The target is a protein of the DUF3052 family, or possibly one domain of it. Its site combines strands with neighbouring helices and loops, and is rich in basic side chains. The binder is a helical miniprotein of 87 residues. All structures and effects described here are computed predictions, untested by experiment.

Target sequence: MTVARKMQIPDASTVVVLGAPADVDLEISGDCVVVSDPADAAQARAVVSFLVRAADLDDVAGPAISAAREDRLAWIAYPKARQLGTDLNRDVLAGLVEIRGARPVRSVSINGVWSALRFRPL

Starting binder: QEMRELIREAIEEGENFGLYRLLQYSVRRYLAESSGASAAAAAGGKTDEEVQEIIDDSWDEAQDNDADFTNVDAVEAFFERVLELVQ

In the starting complex, the binder's second helix and the loop before it meet target residues P104 to S107, L117, R90 and D91. Its third helix presents acidic groups to target K80, R82 and R90. All mutations are in the binder, and each design is compared with the parent sequence, the best one up to that point.

## Design 1

The model suggests that E15G, Y30R, W59F and Q63L together leave affinity for the target higher than before. L63 rests against target S107 and V108, where glutamine made only glancing contact, so better nonpolar packing may contribute. Binder Y20 also gains a hydrogen bond to target D91.

There are losses too. G15 gives up salt bridges to target R106 and R118, and F59, lacking the indole NH, keeps its packing with target S107 but not the hydrogen bond. Those polar links appear dispensable. Position 30 makes no steady contact. All four mutations enter the parent sequence.

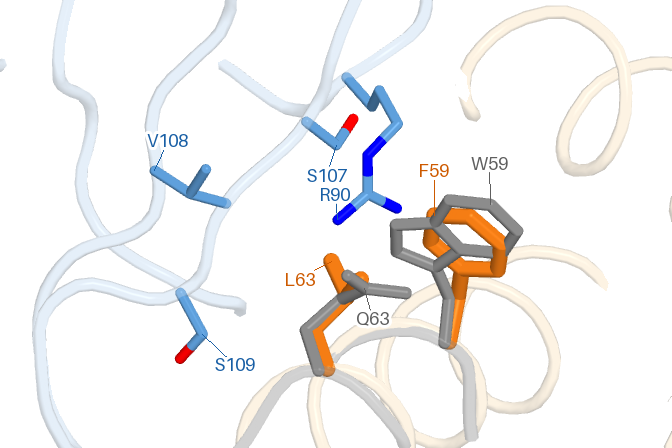
Q63L and W59F beside target R90, S107, V108 and S109, with old side chains gray, new ones orange and target residues blue. These views use one predicted model apiece and draw its polar contacts as dashes; some don't hold up in repeat predictions, and the text doesn't count them.

## Design 2

F17V, D56W, D57M and D64H are predicted to destabilize the complex greatly, and no reliable binding arrangement emerges. Valine is probably too short to replace F17 among target R90, P104, V105 and L117. The aspartates at 56 and 64 had formed salt bridges with target R90 and K80, which their replacements cannot supply. The parent sequence is retained.

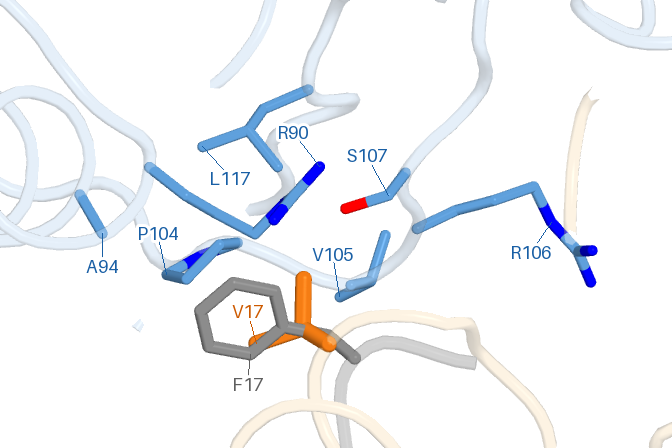
F17V, overlaid on the parent pose, among target R90, P104, V105 and L117.

## Design 3

For the variant with E2T, F17M, A39D and L83Y, predicted affinity improves. M17 keeps the phenylalanine's contacts with target R90, P104, V105 and L117 and adds R106, perhaps because a flexible chain follows this surface better than a rigid ring. Binder Y20 loses its contact with target D91.

The other mutated positions make no steady contact with the target. Methionine thus offers the most direct explanation, though indirect effects cannot be excluded. This design becomes the parent sequence.

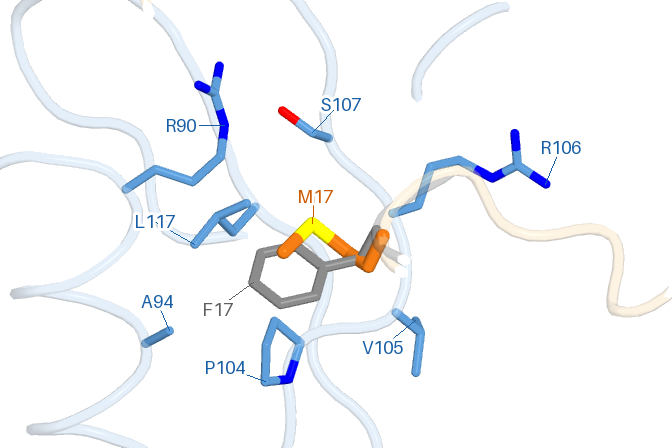
F17M among target R90, P104, V105, R106 and L117.

## Design 4

G14Q, Y20K, Q24Y and D60Q likely disfavor complex formation strongly, leaving the binder's placement uncertain. In the parent, D60 pairs with target R90, lies against K80 and hydrogen-bonds to S115. Glutamine removes the charge suited to this basic patch, while K20 puts a positive charge where tyrosine lay against R90. Q24Y also replaces a hydrogen-bond partner of target D91. The mutations are discarded.

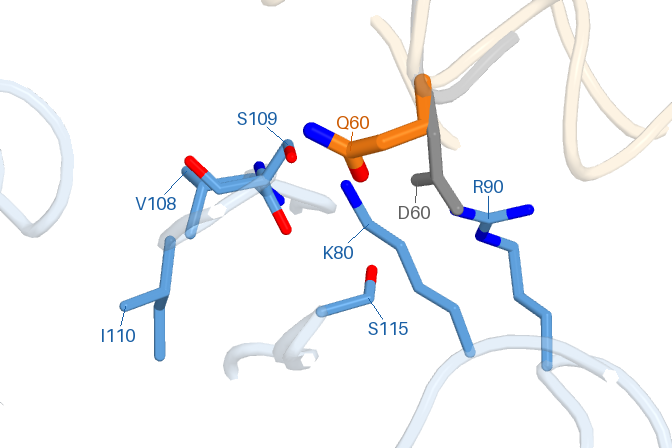
D60Q, overlaid on the parent pose, near target K80, R90 and S115.

## Design 5

The model suggests that G15Y, Q24N, Q52T and F59S leave affinity far lower than before. The shorter N24 loses the hydrogen bond to target D91, while Y15, T52 and S59 only graze the target. Binder N16 loses its packing with target S107, and the parent's salt bridge from D66 to target K6 disappears. A new one from binder R21 to target E98 apparently does not compensate. The parent sequence stands.

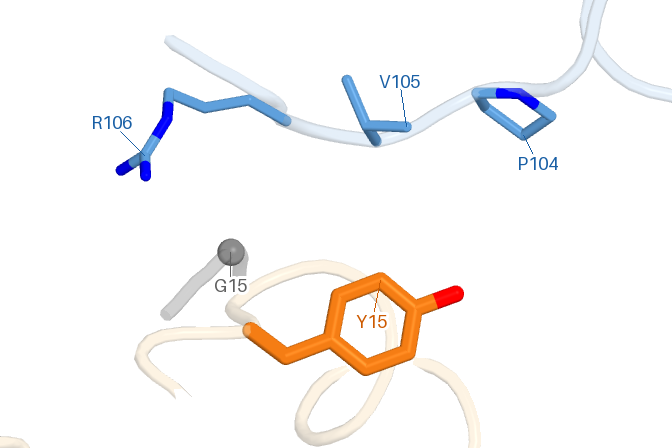
G15Y beside target P104, V105 and R106.

## Design 6

G14W, Y20D, D60Q and L63S markedly destabilize the modelled complex, which has no well-defined geometry. Serine offers little of the nonpolar surface that L63 laid against target S107 and V108, and D60 again loses its charge. Tryptophan may also constrain the loop where the backbone of G14 hydrogen-bonds to target R106. None of the mutations is kept.

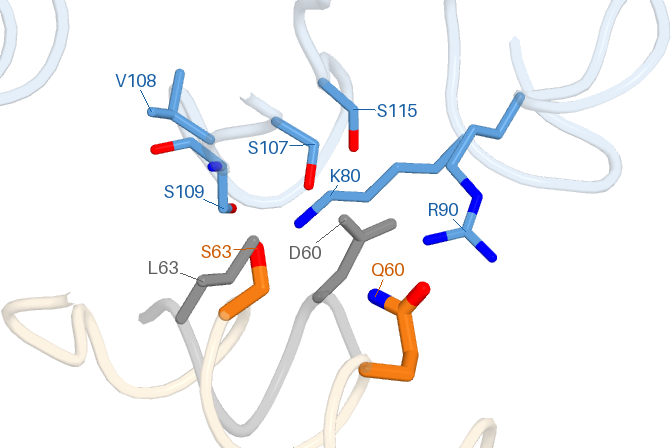
D60Q and L63S near target K80, R90, S107, V108 and S115.

## Design 7

For the variant with G14E, N16M, L63N and D66Y, predicted affinity declines sharply, and the binder cannot be placed with confidence. The amide of N16 suits the exposed backbone of target S107, a hydrogen-bonding role that methionine fills poorly. N63 makes a nonpolar contact point polar, and Y66 cannot form the salt bridge to target K6. The parent sequence is unchanged.

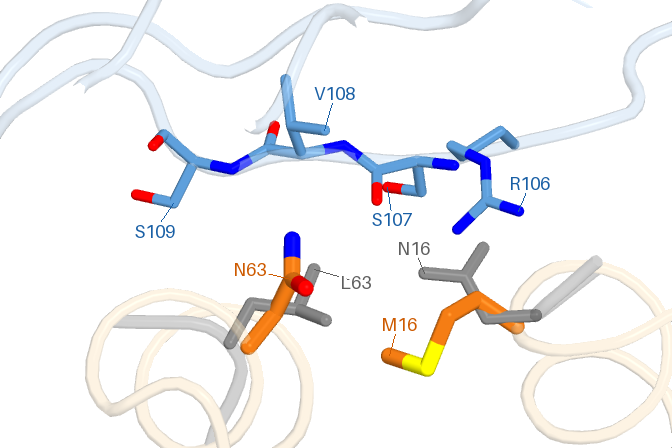
N16M and L63N, overlaid on the parent pose, along target R106 to S109.

## Design 8

M17F, Y20E, D57T and F59W likely disfavor complex formation by a wide margin. F17 and W59 restore starting residues: the first loses contact with target R106, and the second regains its hydrogen bond to target S107. T57 stays peripheral.

E20 forms a salt bridge with target R90 but also sits close to the negative charge of target D91, whose hydrogen bond to binder Q24 is lost. Repulsion there may offset the new ion pair, since a charged group responds to all its neighbours. The design is set aside.

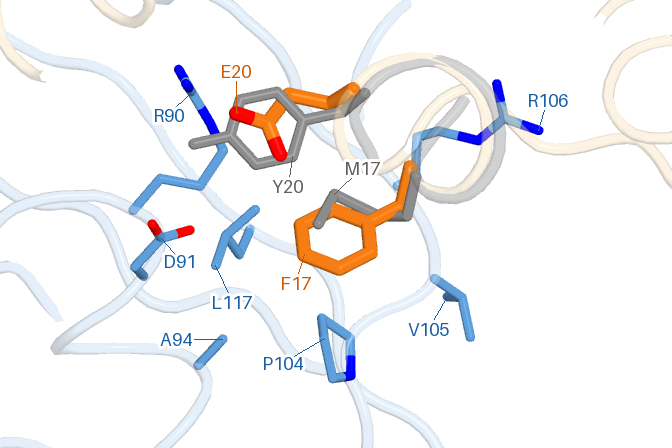
M17F and Y20E near target R90, D91, P104, V105 and L117.

## Design 9

The model suggests that N16T, M17P, E53K and D64E leave affinity much lower, without a dependable arrangement of the chains. Proline removes methionine's long side chain and the backbone NH available to pair with the target strand. K53 reverses the charge that complemented target R82. Even the conservative D64E may misplace a carboxylate that engaged target K80 and S109. The parent sequence is retained.

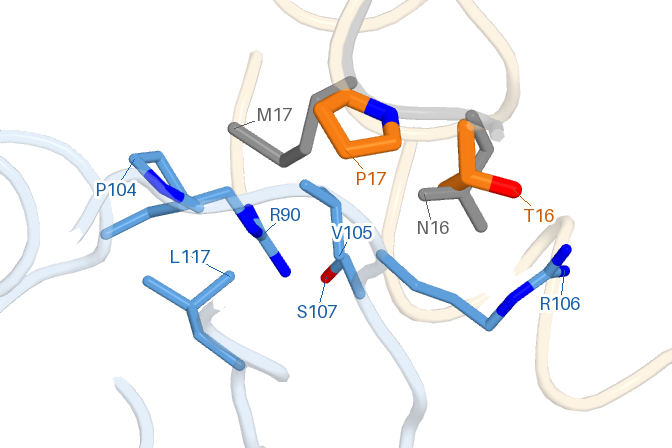
M17P and N16T, overlaid on the parent pose, near target R90, P104 to S107 and L117.

## Design 10

N16K, M17K, D60W and D64A are predicted to destabilize the complex severely, and its geometry is unresolved. Lysines now occupy positions that adjoined target R106, while the carboxylates paired with target R90 and K80 are gone. Both changes plausibly erode charge complementarity with a basic site. The mutations are dropped.

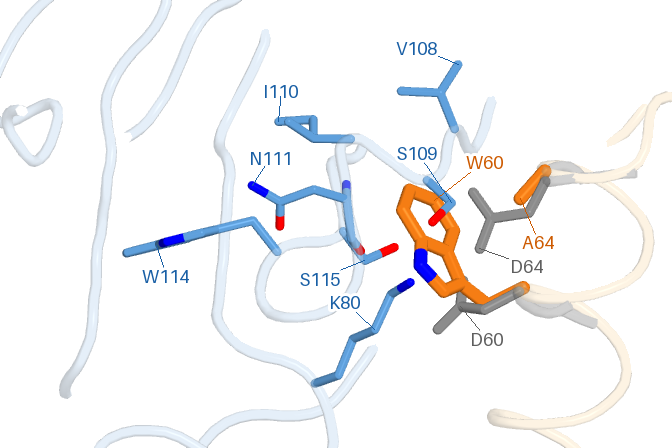
D60W and D64A, overlaid on the parent pose, near target K80, S109 and S115.

## Design 11

For the variant with M17A, Y20K, D56L and L63F, predicted affinity falls steeply, with no trustworthy placement of the binder. Alanine cannot cover the patch that methionine occupied. Target R90 stands to lose both its aromatic neighbour Y20 and its acidic partner D56, and to face a lysine instead. The parent sequence stands.

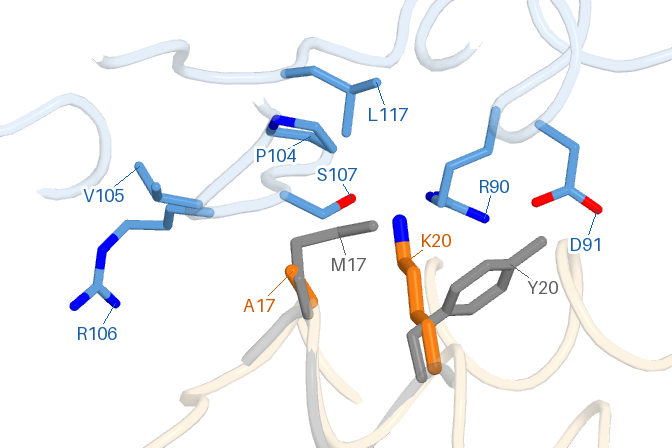
M17A and Y20K, overlaid on the parent pose, near target R90, D91, V105 and L117.

## Design 12

M17I, R21V, D60T and L63F likely disfavor complex formation heavily, and the model settles on no clear arrangement. V21 and T60 cannot form the salt bridges to target D91 and R90. I17 and F63 remain hydrophobic but differ in shape from the parent residues, a change whose cost cannot be separated from the lost charges. The design is discarded.

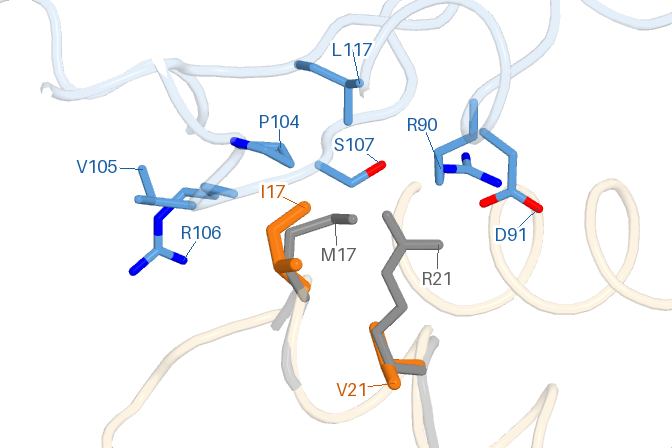
M17I and R21V, overlaid on the parent pose, near target R90, D91, V105 and L117.

## Design 13

The model suggests that N16Y, Q52V, D56P and D64S leave affinity far below the parent's, with the binding mode uncertain. A bulky ring replaces the small amide that bonded to the backbone of target S107. The acidic partners of target R90 and K80 at 56 and 64 are removed, and proline may also distort the binder's third helix. Nothing is carried forward.

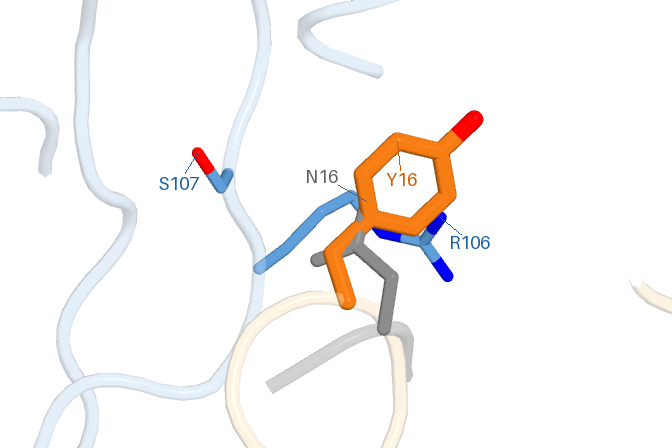
N16Y, overlaid on the parent pose, beside target R106 and S107.

## Design 14

G15P, N16R, L63Y and D66E greatly destabilize the modelled complex, leaving its structure in doubt. R16 brings a long cation to a position adjoining target R106, and P15 restricts the neighbouring binder loop. Tyrosine may be too large for leucine's place against target S107 and V108. The parent sequence is kept.

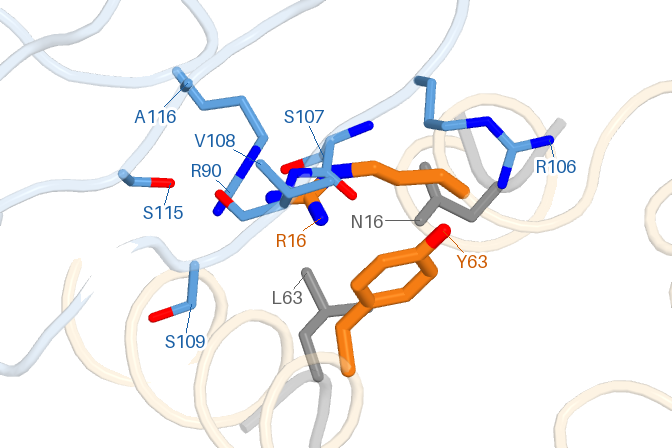
N16R and L63Y, overlaid on the parent pose, along target R106 to S109.

## Design 15

For the variant with Y20M, E53R, D57E and F59Y, predicted affinity drops substantially, and no reliable complex emerges. E53 lay against target A81 and formed a salt bridge with R82, so arginine probably turns attraction into repulsion. M20 removes the ring beside target R90, whereas positions 57 and 59 had only light contacts to lose. The mutations are not adopted.

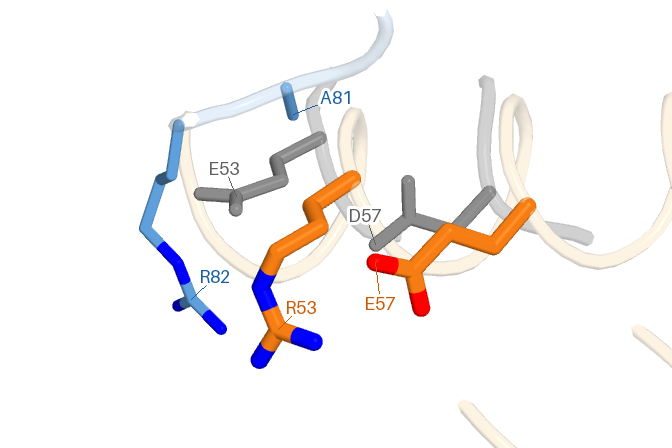
E53R and D57E beside target A81 and R82.

## Design 16

Y20W, E53N, F59M and L63V likely disfavor complex formation strongly. W20 lies against target R90 and D91, and M59 against R90, but binder R21 trades target D91 for E98 and binder Q24 loses its hydrogen bond to D91. N53 loses the salt bridge to target R82, the shorter V63 keeps target V108 but not S107, and binder D66 parts from target K6. The added packing seems a poor exchange for these losses. The parent sequence is retained.

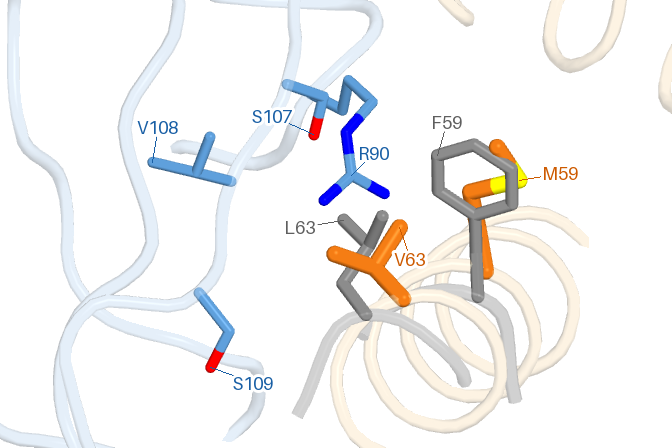
L63V and F59M near target R90, S107 and V108.

## Design 17

The model suggests that N16S, Y20P, E53A and D56I leave affinity much lower than before, with the binder's position poorly defined. Serine may fall short of the backbone of target S107, and proline removes the ring beside target R90 while probably straining the binder's second helix. A53 and I56 cannot pair with target R82 and R90. The design is set aside.

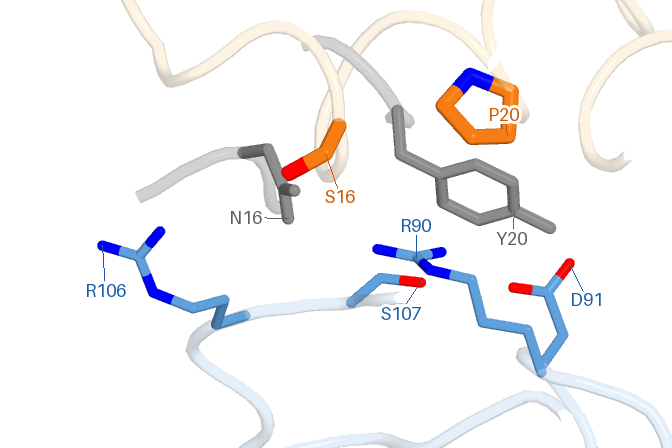
N16S and Y20P near target R90, D91, R106 and S107.

## What the target favors

The best sequence is design 3, which has a confidently modelled interface and is predicted to bind better than the starting binder. It carries E2T, E15G, F17M, Y30R, A39D, W59F, Q63L and L83Y.

Final binder: QTMRELIREAIEEGGNMGLYRLLQYSVRRRLAESSGASDAAAAGGKTDEEVQEIIDDSFDEALDNDADFTNVDAVEAFFERVYELVQ

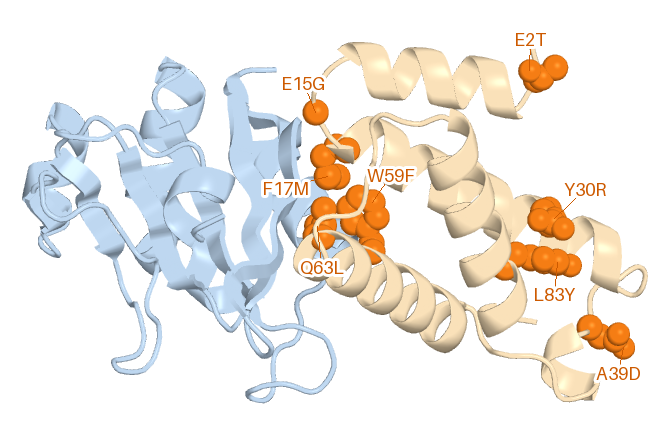
The final complex, with the target pale blue, the binder pale orange and side chains that differ from the start as orange spheres.

Because mutations always came in groups, preferences at single positions are inferences. Along the target's strand, the predictions favor glycine at binder position 14, whose backbone bonds to R106, and asparagine at 16 for the backbone of S107. Position 17 suits a long nonpolar side chain, preferably methionine, against target P104, V105 and L117. Position 63 suits leucine against target S107 and V108.

Around this packing, the predictions favor matched charges. Binder E53 pairs with target R82, D56 and D60 with R90, D64 with K80, and D66 with K6. Binder Y20 supplies a neutral ring beside target R90, while R21 and Q24 engage target D91.

The changes to avoid, on these predictions, are removing or reversing those acidic charges, placing a cation at binder position 16 or 17, putting either charge at 20, shrinking the side chains at 17 and 63, and introducing proline into the interface helices.